Q: What chemical problem does this site pose?

A: The target, the General stress protein 17M-like domain-containing protein of Jeotgalibaca, presents a strand of charged, polar and greasy residues beside loops and a helix. Our binder, a nanobody, must cover this patchwork without stranding polar groups away from water. Every structure and effect here is computed, not measured.

Q: Both chains are numbered sequentially, with no antibody scheme. The target is: MKLELIHRSTSIADVMAVVDRLRENGVNKDAIYVITNQATKETIHRNYDLRRQDGSVFSSHRLLANINCILHLQEYESYFNKQPLFDTENNPLTDYQQAIGYGSMVVLVATTH

The starting nanobody, our first parent sequence, is: QVQLAETGGGLVQPGGARTLSCAASESIFSFIIMGWYRQAPGKPRELVAEIFDDGNIIYGDSLKGRFTISRDNAANTVNLQMNNLAPEDTALYYCNAERYRNLLLERYWGQGTQVTVSS

Predicted complex (target, then binder):
Amino acid sequence: MKLELIHRSTSIADVMAVVDRLRENGVNKDAIYVITNQATKETIHRNYDLRRQDGSVFSSHRLLANINCILHLQEYESYFNKQPLFDTENNPLTDYQQAIGYGSMVVLVATTH
Amino acid sequence: QVQLAETGGGLVQPGGARTLSCAASESIFSFIIMGWYRQAPGKPRELVAEIFDDGNIIYGDSLKGRFTISRDNAANTVNLQMNNLAPEDTALYYCNAERYRNLLLERYWGQGTQVTVSS
Repeated sequence: MKLELIHRSTSIADVMAVVDRLRENGVNKDAIYVITNQATKETIHRNYDLRRQDGSVFSSHRLLANINCILHLQEYESYFNKQPLFDTENNPLTDYQQAIGYGSMVVLVATTH
Repeated sequence: QVQLAETGGGLVQPGGARTLSCAASESIFSFIIMGWYRQAPGKPRELVAEIFDDGNIIYGDSLKGRFTISRDNAANTVNLQMNNLAPEDTALYYCNAERYRNLLLERYWGQGTQVTVSS
């Protein structure tokens, strides 16, 4: 299993747009992961209505419906250390721990060899 | 190859101010993220500030609003204004930049500029 870093953003709406694009291009939801901090993960799980700049509103739960899971950093490390064939020496989040803790969200896509 | 060059380091007294600049060998708008990290001797490298292509900014919490990151389009630089400097701000300051290449996020680093806060 290889994790590819696809996108980094501070905006939940931007992350949702990237995930929607991945889904439209045929990427399986089970291959899509979002890595956040604990507060942002809690916000997404509470199903807040998010207002976009064009005035449209969407549910934050739409993100959850289109990905495998959302993880904070400690969960990310625990989750992927248990996966078969995961390369622990090729961690795409090396040097991003503080940025994620301070509010950068990361979109990863899992690929097979 | 992308090259990043930091300037503006040096010796400063406590309470002083300093502006660091990061010049890029390409347009700064070719990067989706540009930012500053710092590393003091014996400590891990830490995030100071970063600015995204949509204008969103992340600051490290330890800065207490004393630092401001900005873009200077005319100079093609990303600048870090540091105010009310204290000895704990003594570190090697690194510029970094990130962009997509072949659908992957790539990261580039400068060589760093030293800031030393002493009495």

Binder I58, in CDR2, rests against target T10, Y102 and S104. After I58→S, how well is it predicted to bind?

A: Less well, with no reliable pose. Serine is probably too small and polar to replace that packing.

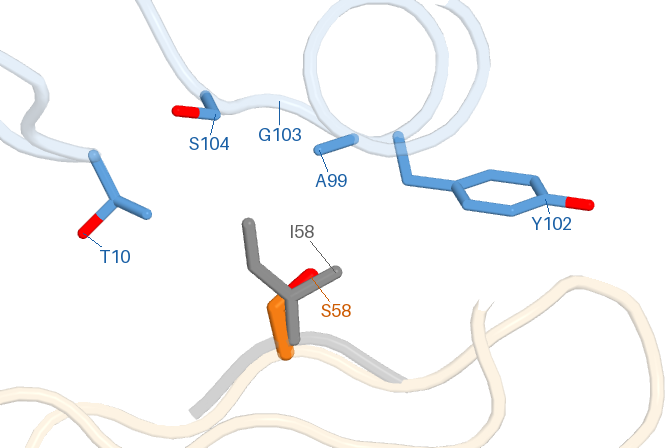
I58→S on the parent pose near target T10, Y102 and S104, with old side chains gray, new ones orange and the target blue. Throughout, dashed lines are the polar contacts of just the one model drawn; some don't hold up in repeat predictions, and the text doesn't count them.

Q: The next round combines I58→S with Y100→W, L105→Q and R107→W in CDR3. Y100 contacts target I6 and H7, L105 target L5 and R8, and R107 target Y96. Predicted gain, loss or wash?

A: Loss, and the pose is uncertain. I58→S hurts alone, so the others cannot be judged.

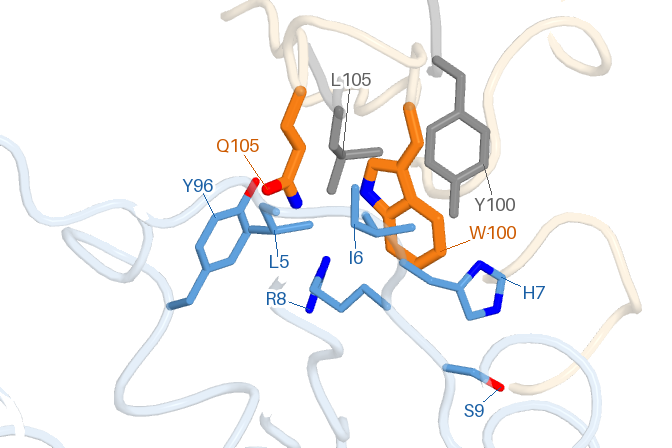
L105→Q and Y100→W on the parent pose, along target L5 to S9.

Q: N56, in CDR2, hydrogen-bonds to target T10. Does N56→L compromise predicted binding?

A: Yes, and no convincing complex emerges. Leucine's side chain cannot hydrogen-bond, which likely explains it.

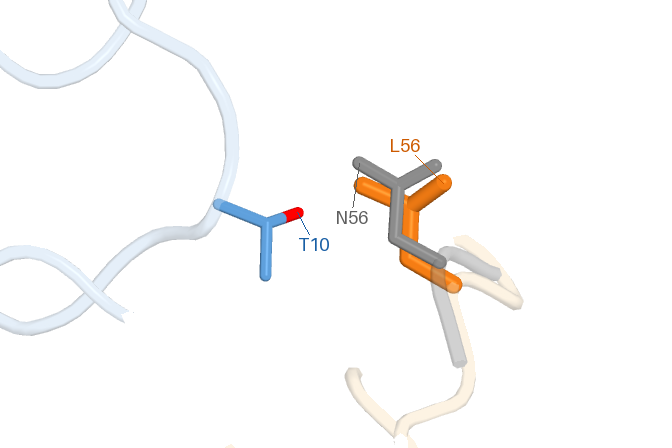
N56→L beside target T10.

Q: E98, in CDR3, forms a salt bridge with target R8 and contacts target Y96. How does predicted affinity change with E98→K, N56→L, Y100→R and L105→E?

A: It falls, without a dependable pose. Lysine may repel target R8, but N56→L already costs something alone.

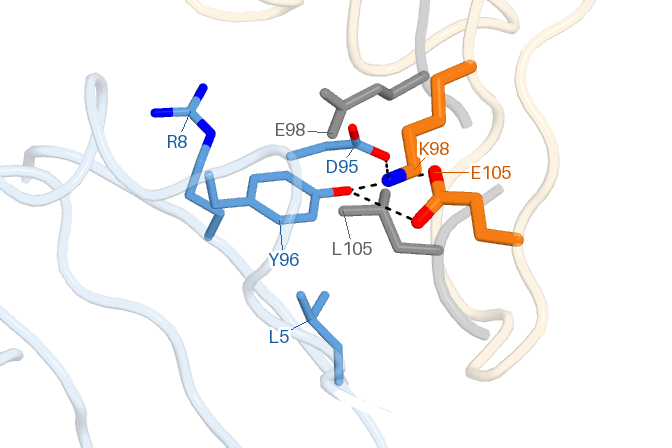
E98→K and L105→E near target L5, R8 and Y96.

Q: What is the predicted verdict on E98→D, at that same contact with target R8 and Y96?

A: Favorable: much stronger binding, making this the parent sequence. D98 keeps the salt bridge but leaves target Y96, while framework R45 gains a backbone hydrogen bond with target Q98. The shorter acid may let the surfaces settle together better.

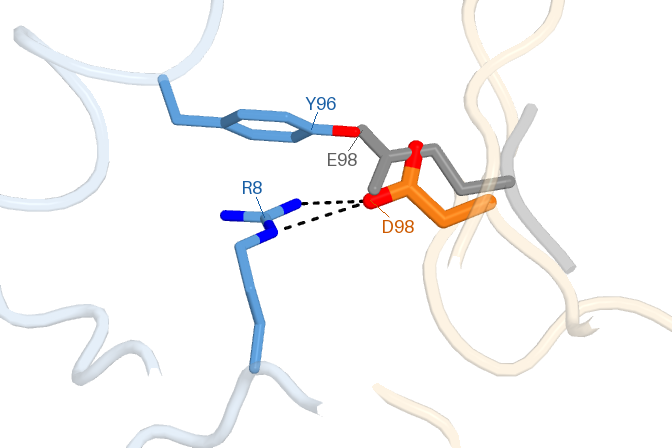
E98→D with target R8 and Y96.

Q: I33 in CDR1 leans on target R8, E50 in CDR2 and D98 pair with its charge, and D54 grazes target S11. After I33→R, E50→V, D54→E and D98→H, how well should it bind?

A: Far less well, with no trustworthy pose. Removing both acids while adding an arginine plausibly leaves target R8 facing repulsion.

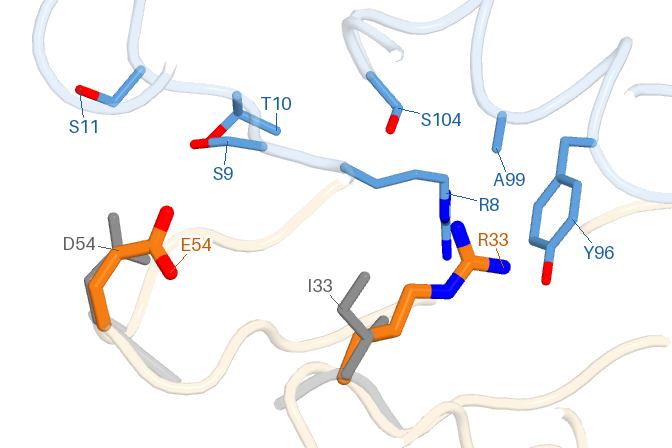
I33→R and D54→E on the parent pose, near target R8 and S11.

Q: Quick check on D98→W alone, at the salt bridge to target R8: predicted gain, loss or wash?

A: A large loss, leaving placement unresolved. Tryptophan lacks the charge and may crowd the site.

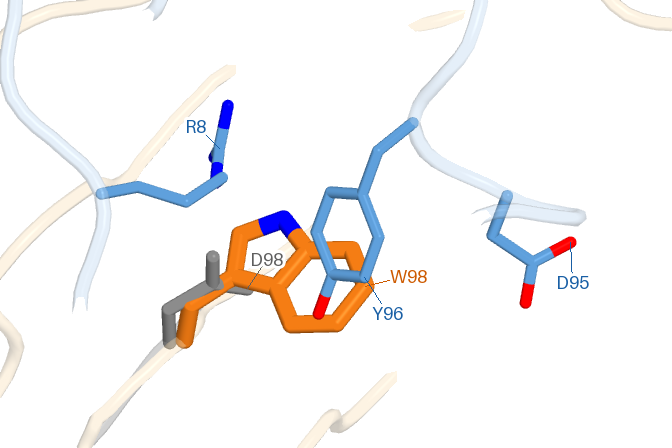
D98→W on the parent pose, near target R8 and Y96.

Q: N56 bonds to target T10, I58 now sits against target A99 and Y102, Y59 brushes that tyrosine, and CDR3's L104 touches target E4. Do N56→L, I58→V, Y59→W and L104→W compromise predicted binding?

A: Yes, severely, and docking is uncertain. Losing the bond to target T10 probably contributes, though the substitutions cannot be separated.

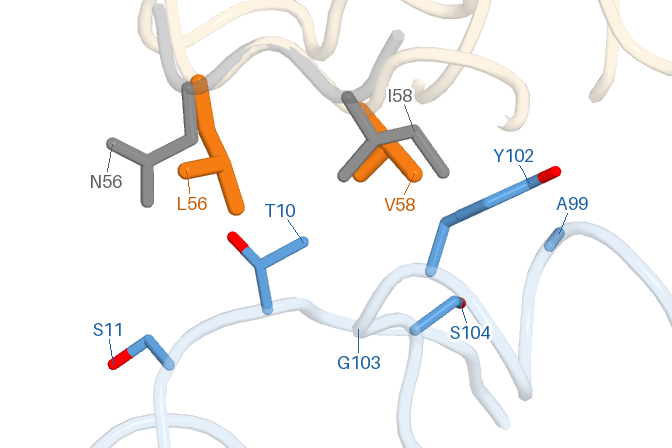
I58→V and N56→L on the parent pose, near target T10, A99 and Y102.

Q: L105 nestles against target L5, H7 and R8, and their backbones hydrogen-bond at L5. Describe predicted affinity after L105→F.

A: It falls. The ring also reaches target Y96, and binder Y100 settles against target I6, but the backbone bond disappears. So do Y100's bond to target H7 and L104's contact with target E4. The extra bulk seems to shift CDR3 along the strand.

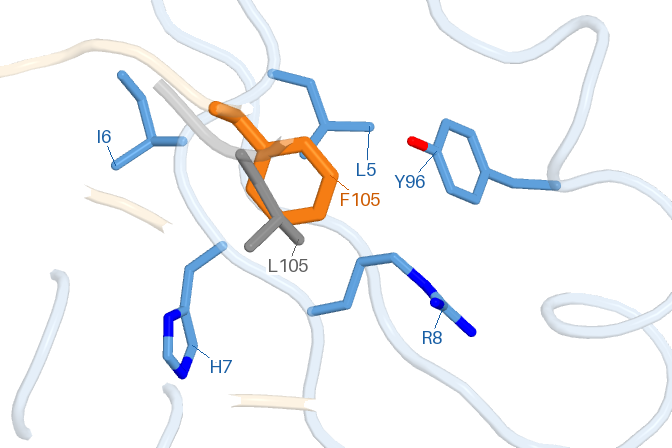
L105→F among target L5, H7, R8 and Y96.

Q: L104 lies against target E4. What is the predicted verdict on L104→S?

A: Unfavorable: much weaker binding and no settled pose. One contact hardly explains so much; leucine may also support the loop's shape.

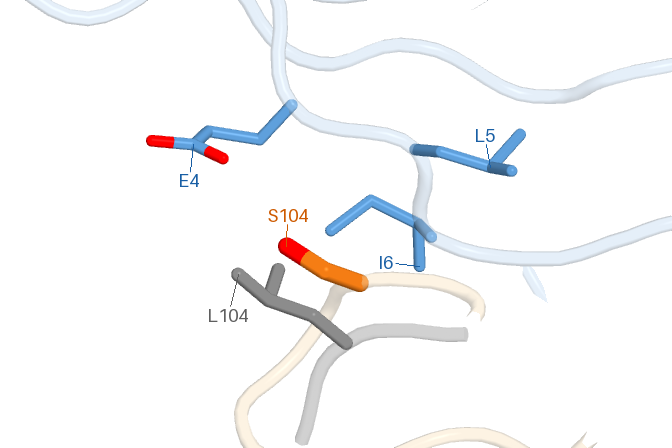
L104→S on the parent pose, beside target E4 to I6.

Q: Y100 hydrogen-bonds to target H7 and the backbone of target I6. After Y100→H, how well is it expected to bind?

A: Better, and this becomes the parent sequence. Histidine keeps both bonds and also packs against target H7, so the smaller ring apparently fits more snugly.

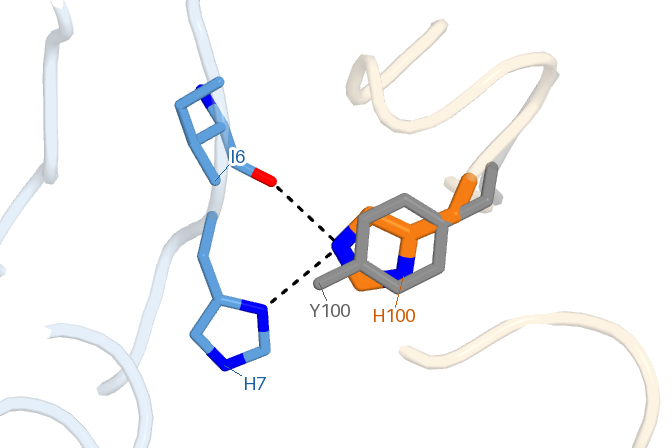
Y100→H with target I6 and H7.

Q: D54 and Y59 skim target S11 and Y102, D98 pairs with target R8, and L104 meets target E4. With D54→Q, Y59→L, D98→N and L104→F, is the prediction a gain, loss or wash?

A: A large loss, with no credible pose. The missing charge at 98 is one suspect among several.

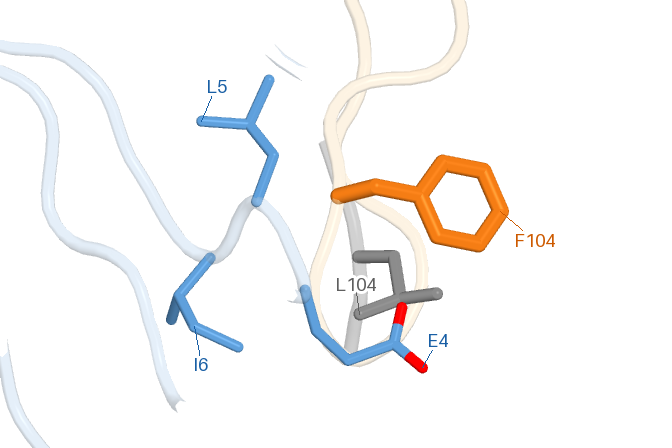
L104→F on the parent pose, beside target E4 to I6.

Q: I33, D98 and L105 surround target R8. R107, close to that like charge, touches target Y96 and bonds to target D95's backbone. Do I33→E, D98→F, L105→D and R107→N compromise predicted binding?

A: Yes, greatly, and the pose is unreliable. Acids at other positions evidently fail to rescue this combination.

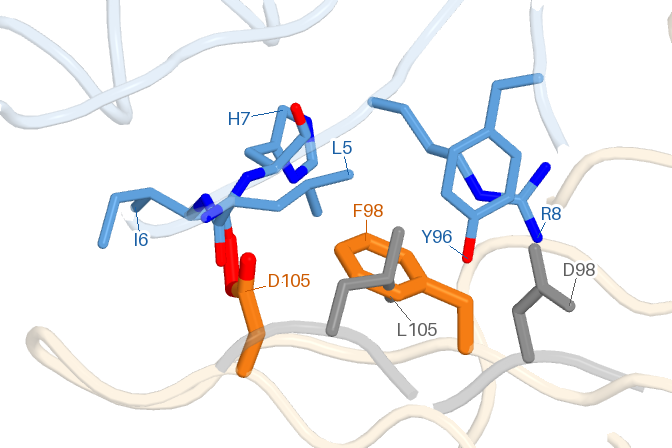
L105→D and D98→F near target L5, R8 and Y96.

Q: How does predicted affinity respond to D98→K alone, replacing target R8's salt-bridge partner?

A: It falls sharply, with no clear docking. Two positive charges would probably repel here.

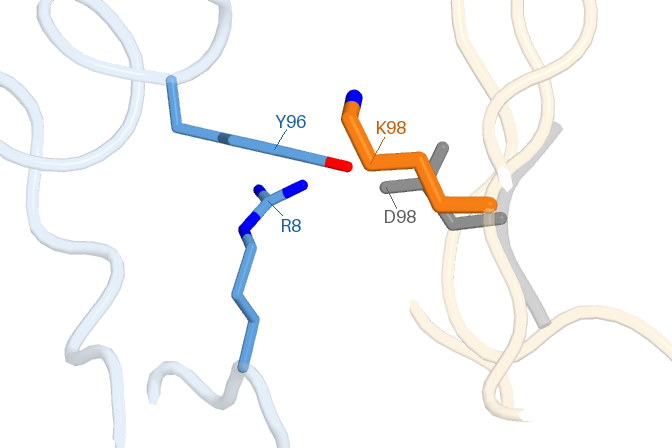
D98→K on the parent pose, near target R8 and Y96.

Q: And the predicted verdict on D98→N, at that same bridge?

A: Unfavorable: weaker binding, though less drastically so. Asparagine holds a pose and hydrogen-bonds to target R8 and Y96. Since it nearly matches aspartate in shape, the charge itself appears to matter.

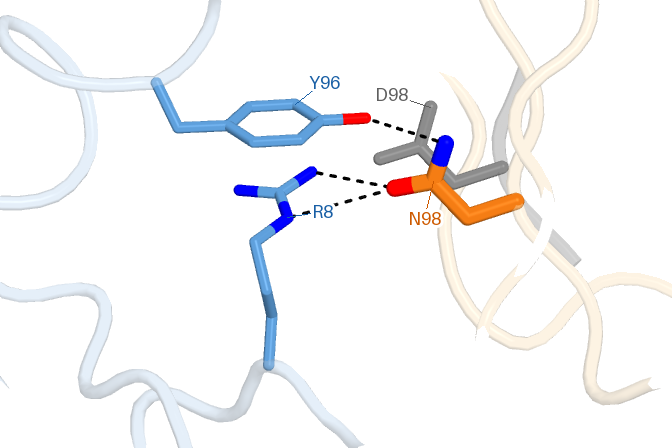
D98→N with target R8 and Y96.

Q: E50 and D98 pair with target R8, N56 bonds to target T10, and I58 covers target A99 and Y102. After E50→L, N56→M, I58→W and D98→N, how well should it bind?

A: Far less well, without a persuasive pose. Both salt bridges are forfeited, a likely cause, although the CDR2 changes at 56 and 58 may add to it.

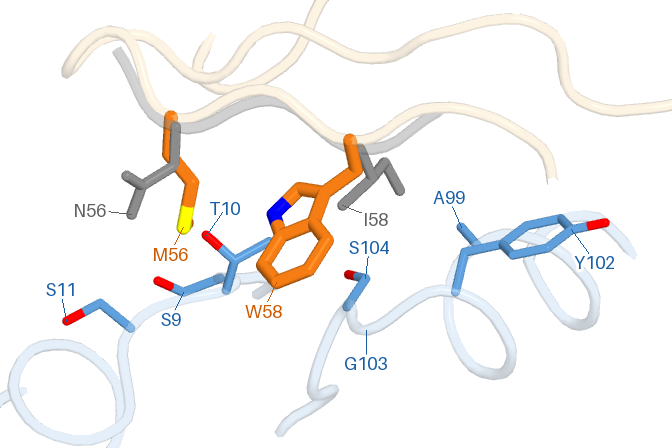
I58→W and N56→M on the parent pose, near target T10, A99 and Y102.

Q: I33 touches target R8, H100 and L105 line target L5 to R8, and R107 contacts target D95 and Y96. Take I33→D, H100→S, L105→D and R107→H: predicted gain, loss or wash?

A: A large loss, with placement in doubt. Trimming both 100 and 105 may loosen the hold on the strand.

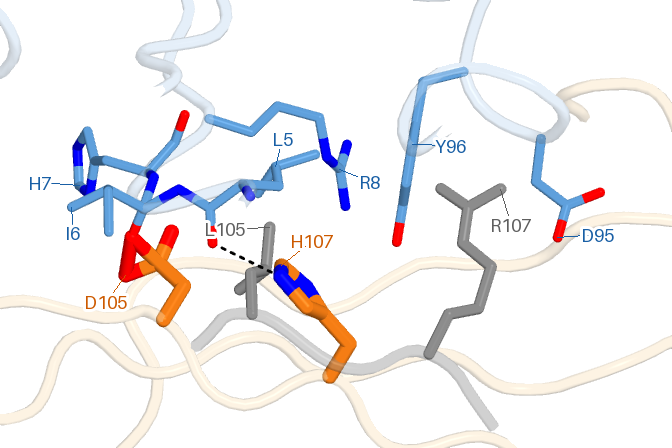
L105→D and R107→H near target L5, R8, D95 and Y96.

Q: Does L105→D alone, where leucine meets target L5, H7 and R8, compromise predicted binding?

A: Yes, heavily, and no firm pose results. Even beside an arginine, this spot seems to need nonpolar packing. This substitution could suffice to explain both earlier combinations containing it.

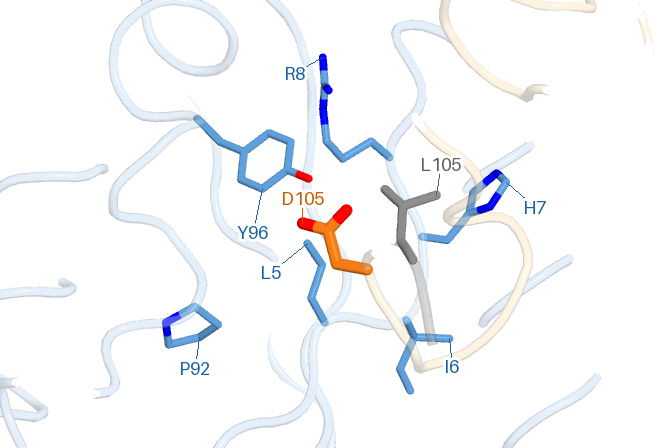
L105→D on the parent pose, near target L5, H7 and R8.

Q: F29, in CDR1, has no steady target contact, I33 leans on target R8, and Y59 and CDR3's L103 graze target Y102 and I6, respectively. Describe predicted affinity after F29→S, I33→S, Y59→G and L103→Y.

A: It rises, and all four are carried forward. S33 hydrogen-bonds to target R8, while Y103 bonds to target E4 and packs against target I6. S29 stays clear, and G59 still only skims target Y102.

Elsewhere, binder I32 gains contact with target H7 and R8, framework Y37 bonds to target D95's backbone, and framework D61 releases target Y102. The new polar bonds may help, but no single substitution can take the credit.

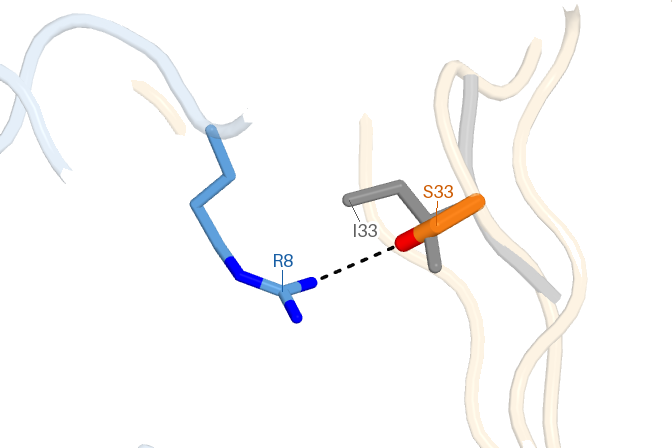
I33→S beside target R8.

Q: Which design is best overall?

A: That one, carrying F29→S, I33→S, Y59→G, E98→D, Y100→H and L103→Y. Its interface is confidently modelled, and its predicted binding is far better than the starting nanobody's.

Its sequence is: QVQLAETGGGLVQPGGARTLSCAASESISSFISMGWYRQAPGKPRELVAEIFDDGNIIGGDSLKGRFTISRDNAANTVNLQMNNLAPEDTALYYCNADRHRNYLLERYWGQGTQVTVSS

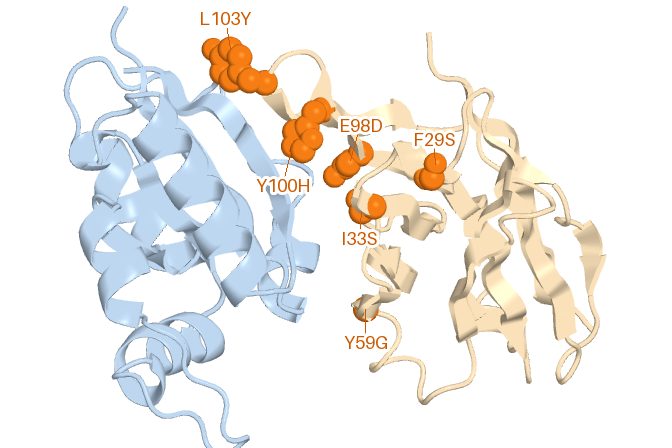
The final complex, with the target pale blue, the binder pale orange and side chains changed from the start as orange spheres.

Q: What does this target want from a binder?

A: The predictions favor a short acid at binder 98 facing target R8, joined in the model by E50. Along the target strand, they favor histidine at 100 and leucines at 104 and 105. In CDR2, they favor a hydrogen-bonding N56 for target T10 and a hydrophobic I58 against the helix, which framework R45 and L47 also contact. S33 and Y103 look useful, but are supported only as part of a group.

The predictions argue against neutral, positive or bulky residues at 98, an acid or a larger ring at 105, serine at 58 or 104, and leucine at 56.